# Reading a nanobody interface, swap by swap

The surface this nanobody covers is a stretch of beta strands and neighbouring loops on a polyketide cyclase/dehydrase from Oscillospiraceae. It mixes aromatic rings and small side chains with charged groups.

Target: MKRERISQMAAVLHAPVEQVWNVVTDNTDWSWRSDLCAIKEKPDGVTFIEYPKKGSETVFRIVKKDPYRLYAFHMEHAMFTGEWTGEFSKAPSGGTCIVFTERLRIRNPVIWLLSFALMDLHGMQERYFHDLRVKLGEKSDEEA

Starting nanobody: EVQLVESGGGLVQAGGSLRLSCVASGITIKDDVLAWYRQPPGNERDWVATILYDKTGYADSVKGRFTVSRDNAKNTLYLQMNSLEPEDTATYYCWDYEPKIWGQGTLVTVSS

Predicted starting complex, target first:
């Protein structure tokens, strides 16, 4: 795959897997996402759109939704296409292990080269995980 | 042909209230993601509030003071602004994400 960026991040959360899953998959409550203005679900039941505070919207199409275990979708954006997968499992401590993987294909070769300097994919995932921990009432890894 | 027209801006004392309106024509807004943005003098447009059906979101700087709403029968988006502060001084714009159109803006000036 030409012009591809891959970012994977994992975390252990204290909340049970059902609660973590419900927060991550609930497109009707985006208030915990610090990067978003809104999420709109389409009538087809598998497509939703994220409208960010800055930049262009991303269209998501759900390709797998296996409750409490695997959530996956295709992403379409003006600058890229891609896939996202979220793996959920019970942690030994009784909480939840999550592993989120994002694979982006940048549409323009020039933008692809610049994206290594200008797009902080790991930082975007860190922001997501921070927002998720706050929603769940948990401390960040740095505080723990 | 497709237009968003803001009104209701003006000069108000700090602590006061204003209600902005945004009337849409040429489109029906009931299923659209709608927002208010504001542009303080000499600055870029900043997000203020968003509404989709019964779901709303607000910038931290306006939470608890501003309320976004709409009247689908009148094809109109509203912004109720309470407890206004001088830092709220800006031109306020409505935005419809679907056709990606802005209104012309309405100026709000909050004096101390």
């Amino acid at each position: 795959m030409k012009r591809e960026r891959i970012s994977q991040m994992a975390a252990v959360l204290h909340a049970p897997v059902e609660q973590v899953w419900n927060v991550v998959t609930d497109n009707t409550d985006w208030s915990w996402r610090s990067d978003l203005c809104a999420i709109k679900e389409k009538p087809d039941g598998v497509t939703f759109i994220e409208y960010p505070k800055k930049g262009s919207e991303t269209v998501f199409r759900i390709v797998k939704k296996d409750p409490y275990r695997l959530y996956a979708f295709h992403m379409e954006h003006a600058m890229f296409t891609g896939e996202w997968t979220g793996e959920f499992s019970k942690a030994p401590s009784g909480g939840t292990c999550i592993v989120f993987t994002e694979r982006l294909r940048i549409r323009n070769p020039v933008i692809w080269l610049l994206s290594f300097a200008l797009m902080d994919l790991h930082g975007m995932q860190e922001r997501y995980f921070h927002d998720l921990r706050v929603k769940l009432g948990e401390k960040s890894d740095e505080e723990a | 042909e497709v237009q968003l027209v803001e009104s209701g801006g003006g000069l108000v004392q700090a602590g006061g209230s204003l209600r902005l309106s945004c009337v849409a024509s040429g489109i029906t807004i009931k299923d659209d993601v709608l927002a208010w943005y504001r542009q303080p003098p000499g600055n870029e447009r900043d997000w203020v509030a968003t509404i989709l059906y019964d779901k709303t979101g607000y910038a931290d700087s306006v939470k608890g003071r501003f309320t976004v709403s709409r009247d689908n029968a009148k094809n109109t988006l509203y912004l109720q602004m309470n407890s206004l502060e001088p830092e709220d001084t800006a031109t306020y714009y409505c935005w419809d994400y679907e056709p990606k159109i802005w209104g012309q803006g309405t100026l709000v000036t909050v004096s101390s």

The target's strands present Cys37, Ala38, Lys40 and Tyr51, while its loops supply Thr28, Trp30, Lys53, Lys54 and Glu57. Numbering is sequential along each chain, with no antibody scheme applied. All structures and outcomes here are computed, not measured in an assay.

## Around target Lys40 and Tyr51

In the binder's CDR1, Asp31 makes a backbone hydrogen bond to target Lys40. What does Asp31Thr do to binding?

Prediction: Binding is greatly impaired, and the starting design stays.

No reliable pose emerges, so contacts cannot explain the loss. Threonine branches close to the backbone and may disturb the loop's shape.

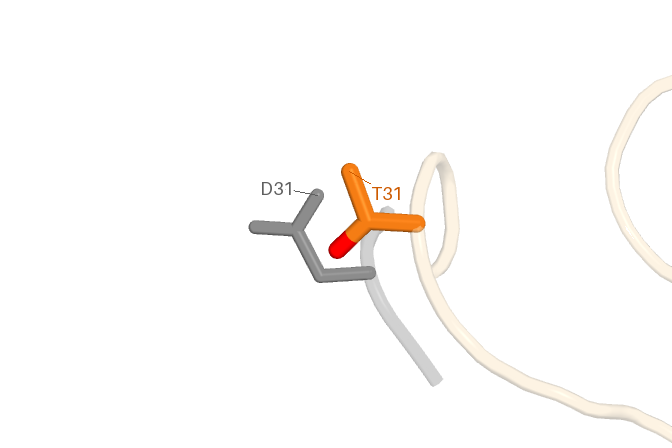
Asp31Thr, with the old side chain gray and the new one orange; target residues, blue in other close-ups, are too distant to draw. Dashes in these pictures mark polar contacts in a single prediction; the text follows the consensus of the predictions, so the two can differ.

Binder Tyr97, in CDR3, rests against target Tyr51. Is Tyr97Leu worth making?

Prediction: Probably, yes. A gain in binding is expected, and this becomes the best design so far.

Leucine still touches Tyr51. Binder Tyr37 and Thr50 gain hydrogen bonds to the backbones of target Lys53 and Cys37, respectively, and binder Glu44 gains a salt bridge with target Lys54. Binder Glu98 loses its hydrogen bond to Tyr51. The smaller side chain may let the nanobody settle more closely.

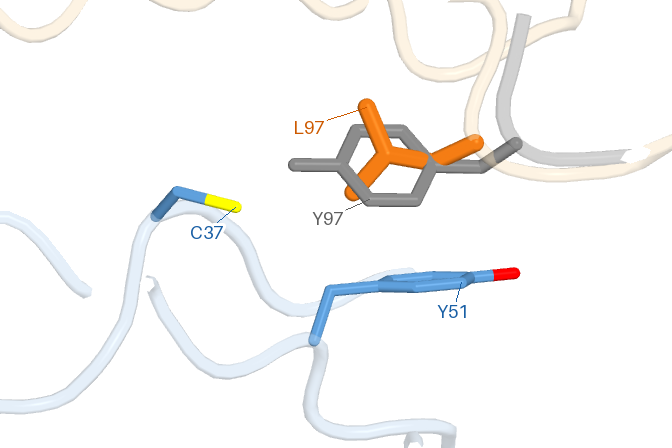
Tyr97Leu beside target Cys37 and Tyr51.

Next door, binder Glu98 lies against target Lys40 and forms a salt bridge with it. How does Glu98Gln affect the favourability of binding?

Prediction: It goes down sharply, so glutamate stays.

The variant cannot be placed with confidence. Glutamine is similar in size but neutral, which suggests that the charge pairing matters.

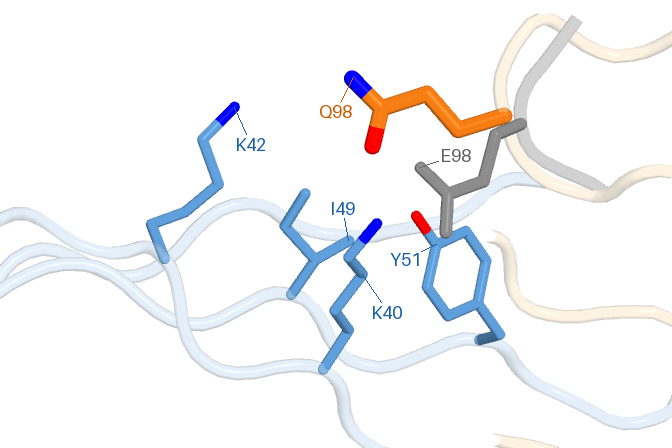
Glu98Gln with target Lys40, Lys42, Ile49 and Tyr51.

## From target Trp30 to the neighbouring strand

In CDR2, binder Lys55 leans on target Trp30. Is the Lys55Arg variant the better binder?

Prediction: Yes, it is predicted better, and Arg55 joins Leu97 in the best design so far.

Arginine contacts target Thr28 in this model. It keeps the positive charge, and its longer reach and broad, flat tip may fit this loop better.

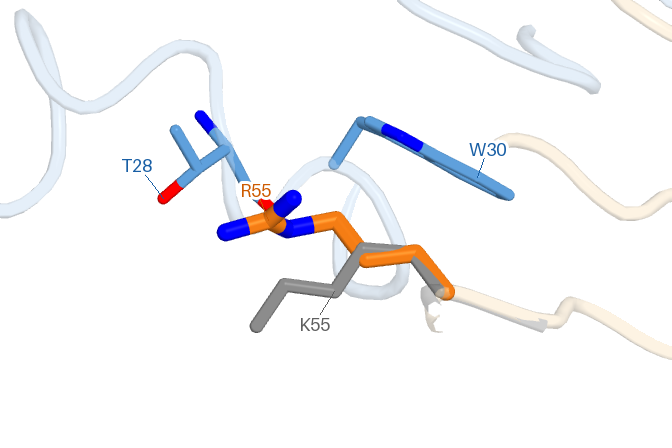
Lys55Arg beside target Thr28 and Trp30.

Binder Thr50 touches target Trp30 and Cys37 and hydrogen-bonds to the Cys37 backbone. What is the outcome of Thr50Met?

Prediction: Binding is severely weakened, and the swap is dropped.

There is no dependable pose to inspect. Methionine lacks the hydroxyl and is longer, so lost hydrogen bonding and crowding are both plausible causes.

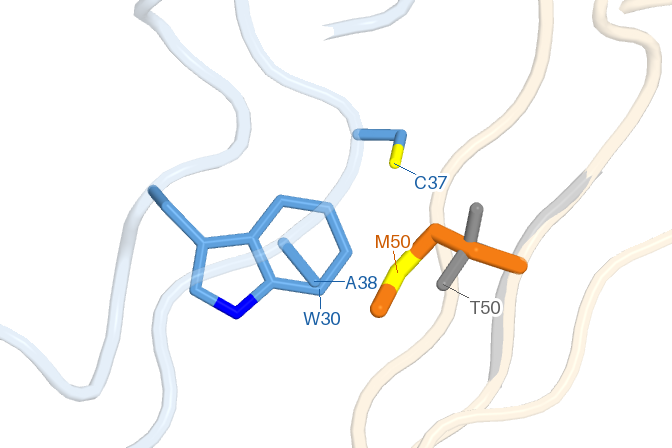
Thr50Met laid onto the earlier design's pose, with target Trp30, Cys37 and Ala38.

Back in CDR1, binder Asp31 still has its backbone hydrogen bond to target Lys40. Is Asp31Trp worthwhile?

Prediction: Not for binding, where little change is expected. Aspartate stays.

Tryptophan keeps the same bond, which needs no particular side chain. The earlier threonine result therefore seems more likely to reflect loop shape than loss of charge.

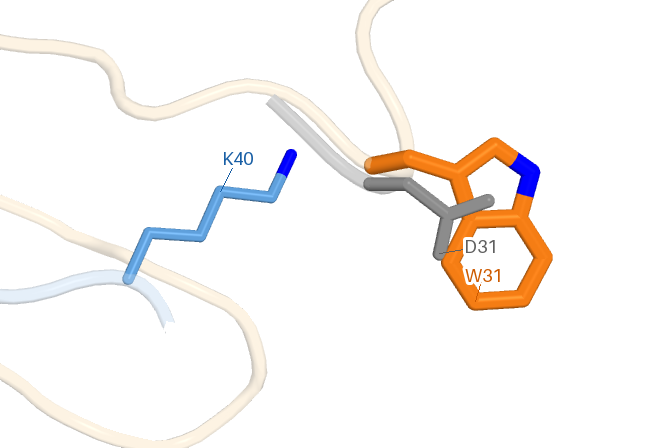
Asp31Trp next to target Lys40.

Binder Leu52, in CDR2, sits against target Lys40. How does the favourability of binding respond to Leu52Trp?

Prediction: It falls steeply, and leucine is retained.

The modelled complex is too uncertain to read. Tryptophan's rigid double ring may be too large for the space beside the strand.

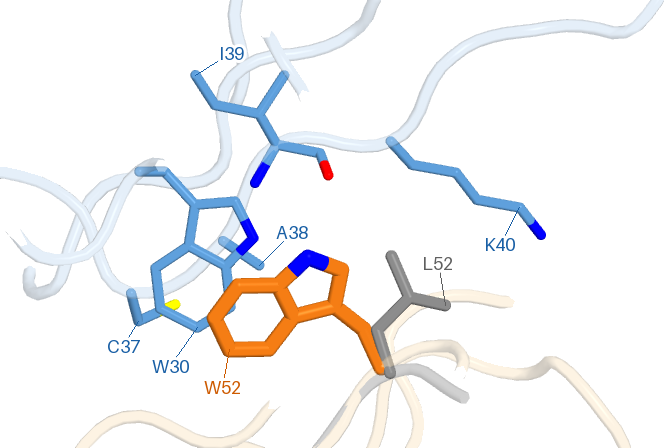
Leu52Trp laid onto the earlier design's pose, among target Trp30, Cys37, Ala38, Ile39 and Lys40.

Leu52Gly removes that same binder side chain from its place against target Lys40. Does it make a better binder?

Prediction: No, it is predicted far worse and is set aside.

Glycine only grazes target Trp30, and the pose shifts. Binder Asp31 loses its bond to Lys40, while binder Val33 loses contact with target Lys40 and Tyr51. New salt bridges, from binder Asp32 to target Lys40 and binder Arg55 to target Asp29, evidently do not compensate. Leucine's bulk probably helps seat its neighbours.

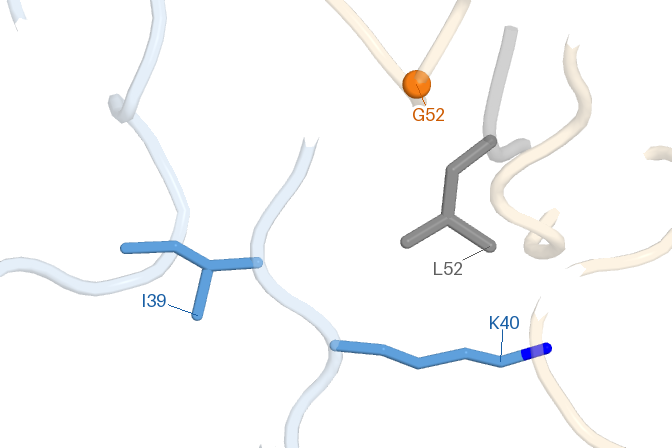
Leu52Gly with target Ile39 and Lys40.

## The loops bearing target Glu57 and Thr28

Binder Lys100, in CDR3, forms a salt bridge with target Glu57. How does binding fare with Lys100Pro?

Prediction: It is heavily impaired, so lysine remains.

Proline makes no consistent contact with the target, and binder Glu98 no longer nestles against target Lys40. The missing charge and proline's constraint on the backbone could both contribute; this design cannot separate them.

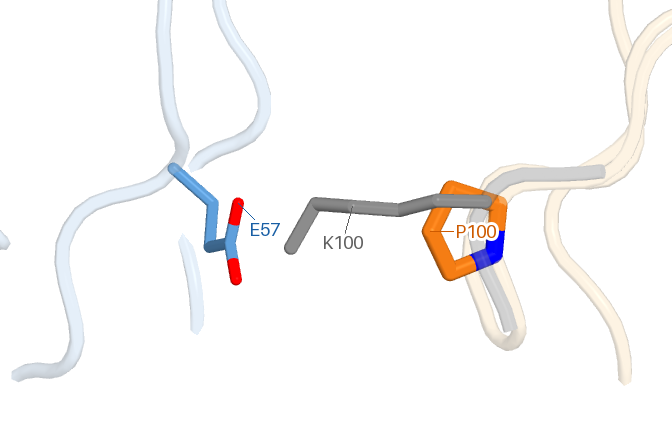
Lys100Pro near target Glu57.

Binder Arg55 lies against target Thr28. Would Arg55Thr pay off?

Prediction: Probably not. Binding is expected to fall a long way, and arginine stays.

Threonine touches target Trp30 instead of Thr28. A short, neutral side chain may lack the reach or charge that suits this loop.

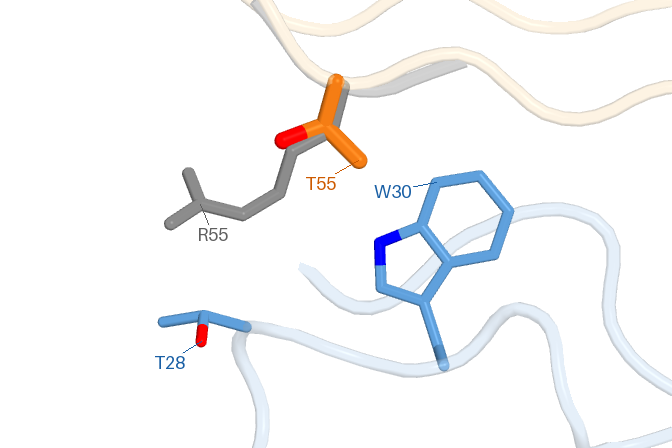
Arg55Thr beside target Thr28 and Trp30.

Arg55Gln puts a neutral amide where the binder's arginine meets target Thr28. What happens to the favourability of binding?

Prediction: It goes down, though less than with threonine, and arginine is kept.

Glutamine touches target Thr28 and Trp30, hydrogen-bonding to Trp30 and to the Thr28 backbone. These added contacts do not explain the decline. Positive charge may help near the target's acidic Asp29, although the best design so far shows no salt bridge there.

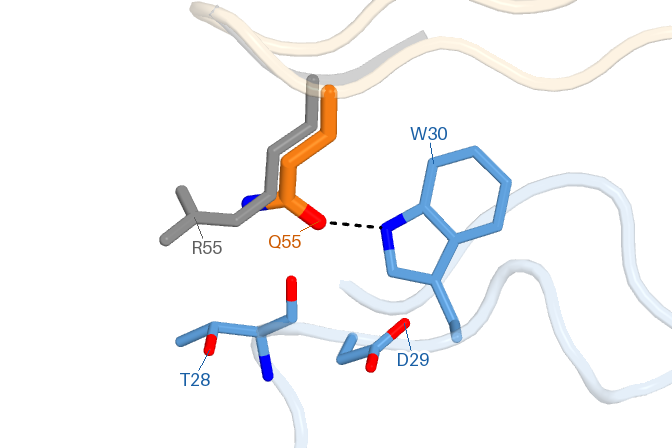
Arg55Gln with target Thr28, Asp29 and Trp30.

## The strands at target Cys37 and Tyr51

Binder Thr50 meets target Trp30 and Cys37, with a hydrogen bond to the latter's backbone. Is Thr50Val the stronger design?

Prediction: No, it is predicted to bind far less well, and threonine stays.

Valine still touches Cys37, but the hydrogen bond and the Trp30 contact are gone. It has nearly threonine's shape, with a methyl replacing the hydroxyl. Together with the methionine result, this points to the hydroxyl as the important feature.

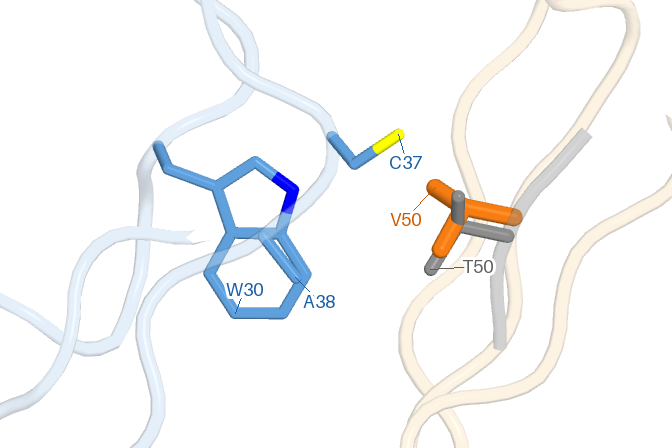
Thr50Val with target Trp30, Cys37 and Ala38.

Binder Leu97 rests on target Tyr51. What is the effect of Leu97Val on binding?

Prediction: Binding improves, and Val97 is carried forward alongside Arg55.

Valine keeps the Tyr51 contact, so the contacts alone do not explain the gain. The trend from tyrosine through leucine to valine suggests that a compact hydrophobic group fits more easily beside the target's ring.

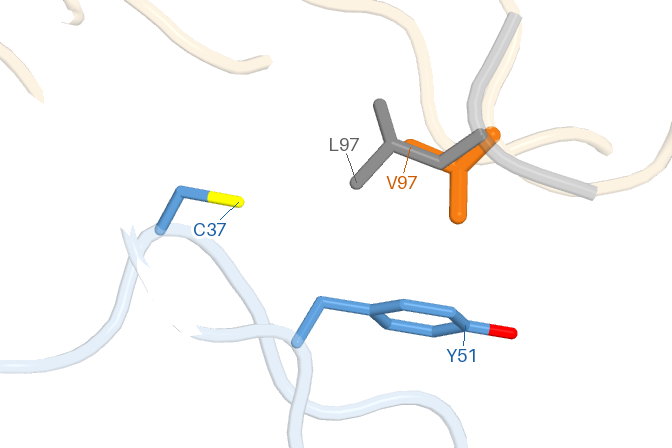
Leu97Val beside target Cys37 and Tyr51.

## CDR2 around target Trp30

Binder Leu52 now touches both target Trp30 and Lys40. Is Leu52Gln worth a try?

Prediction: Probably not. A large loss of binding is expected, and leucine stays.

No trustworthy pose results. Glutamine is roughly leucine's size, but its polar tip probably suits the tryptophan ring and lysine's hydrocarbon stem poorly. With the tryptophan and glycine swaps, this suggests that both size and hydrophobicity matter.

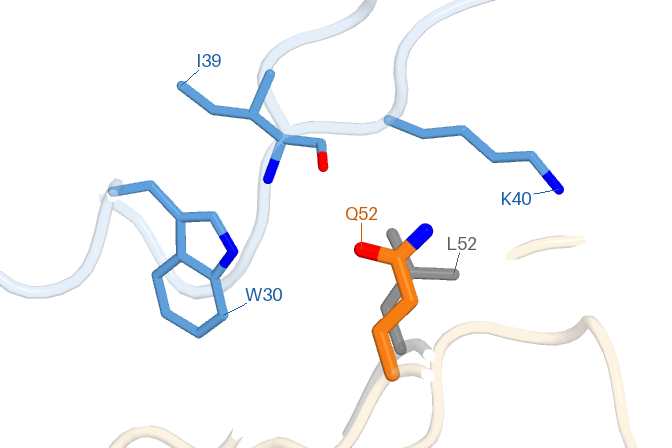
Leu52Gln with target Trp30, Ile39 and Lys40.

Binder Arg55 now spans target Thr28 and Trp30. How does Arg55Tyr change the favourability of binding?

Prediction: It drops a great deal, so arginine remains.

Tyrosine touches Thr28 but loses Trp30. A stiff, neutral ring seems a poor substitute for a flexible, charged chain here.

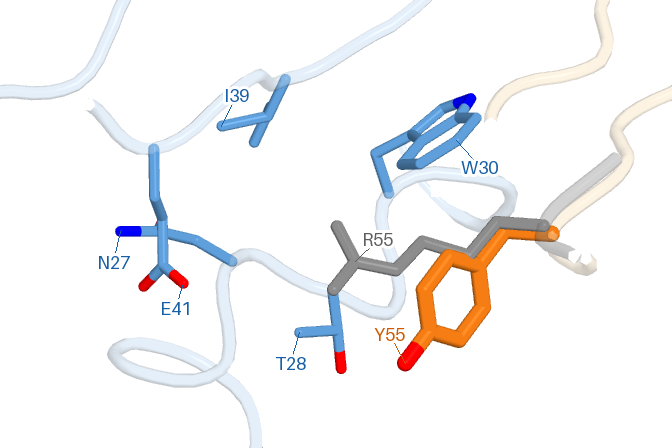
Arg55Tyr among target Asn27, Thr28, Trp30, Ile39 and Glu41.

## The whole interface

The best design overall is Lys55Arg + Tyr97Val. It is predicted to bind far better than the starting nanobody, with moderate confidence in its modelled interface.

Final nanobody: EVQLVESGGGLVQAGGSLRLSCVASGITIKDDVLAWYRQPPGNERDWVATILYDRTGYADSVKGRFTVSRDNAKNTLYLQMNSLEPEDTATYYCWDVEPKIWGQGTLVTVSS

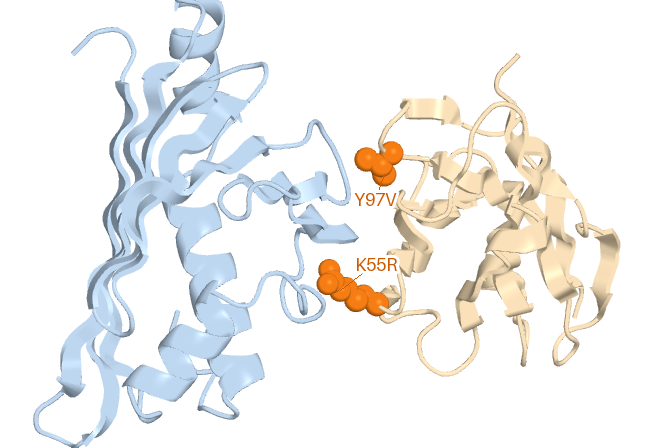
The final complex, with the target pale blue, the binder pale orange and the side chains of Lys55Arg + Tyr97Val as orange spheres.

What does this target want from a binder? The predictions favour closely fitted hydrophobic side chains: a compact valine at binder position 97 against target Tyr51, and a mid-sized leucine at 52 against target Trp30 and Lys40. Binder Val33 and Trp47 add packing, though neither is varied.

They also favour specific polar partners. Binder position 50 prefers a small, hydroxyl-bearing side chain for the target's Cys37 backbone, 98 an acid for Lys40, 100 a lysine for Glu57, and 55 an arginine across Thr28 and Trp30. The framework's Tyr37 and Glu44 reach target Lys53 and Lys54, but their contributions are untested. Binder position 31 bonds through its backbone and accepts aspartate or tryptophan, though not threonine.

On the binder, the predictions argue against removing the charges at 55, 98 and 100, giving up the hydroxyl at 50, restoring bulk at 97, or making 52 much larger, much smaller or polar.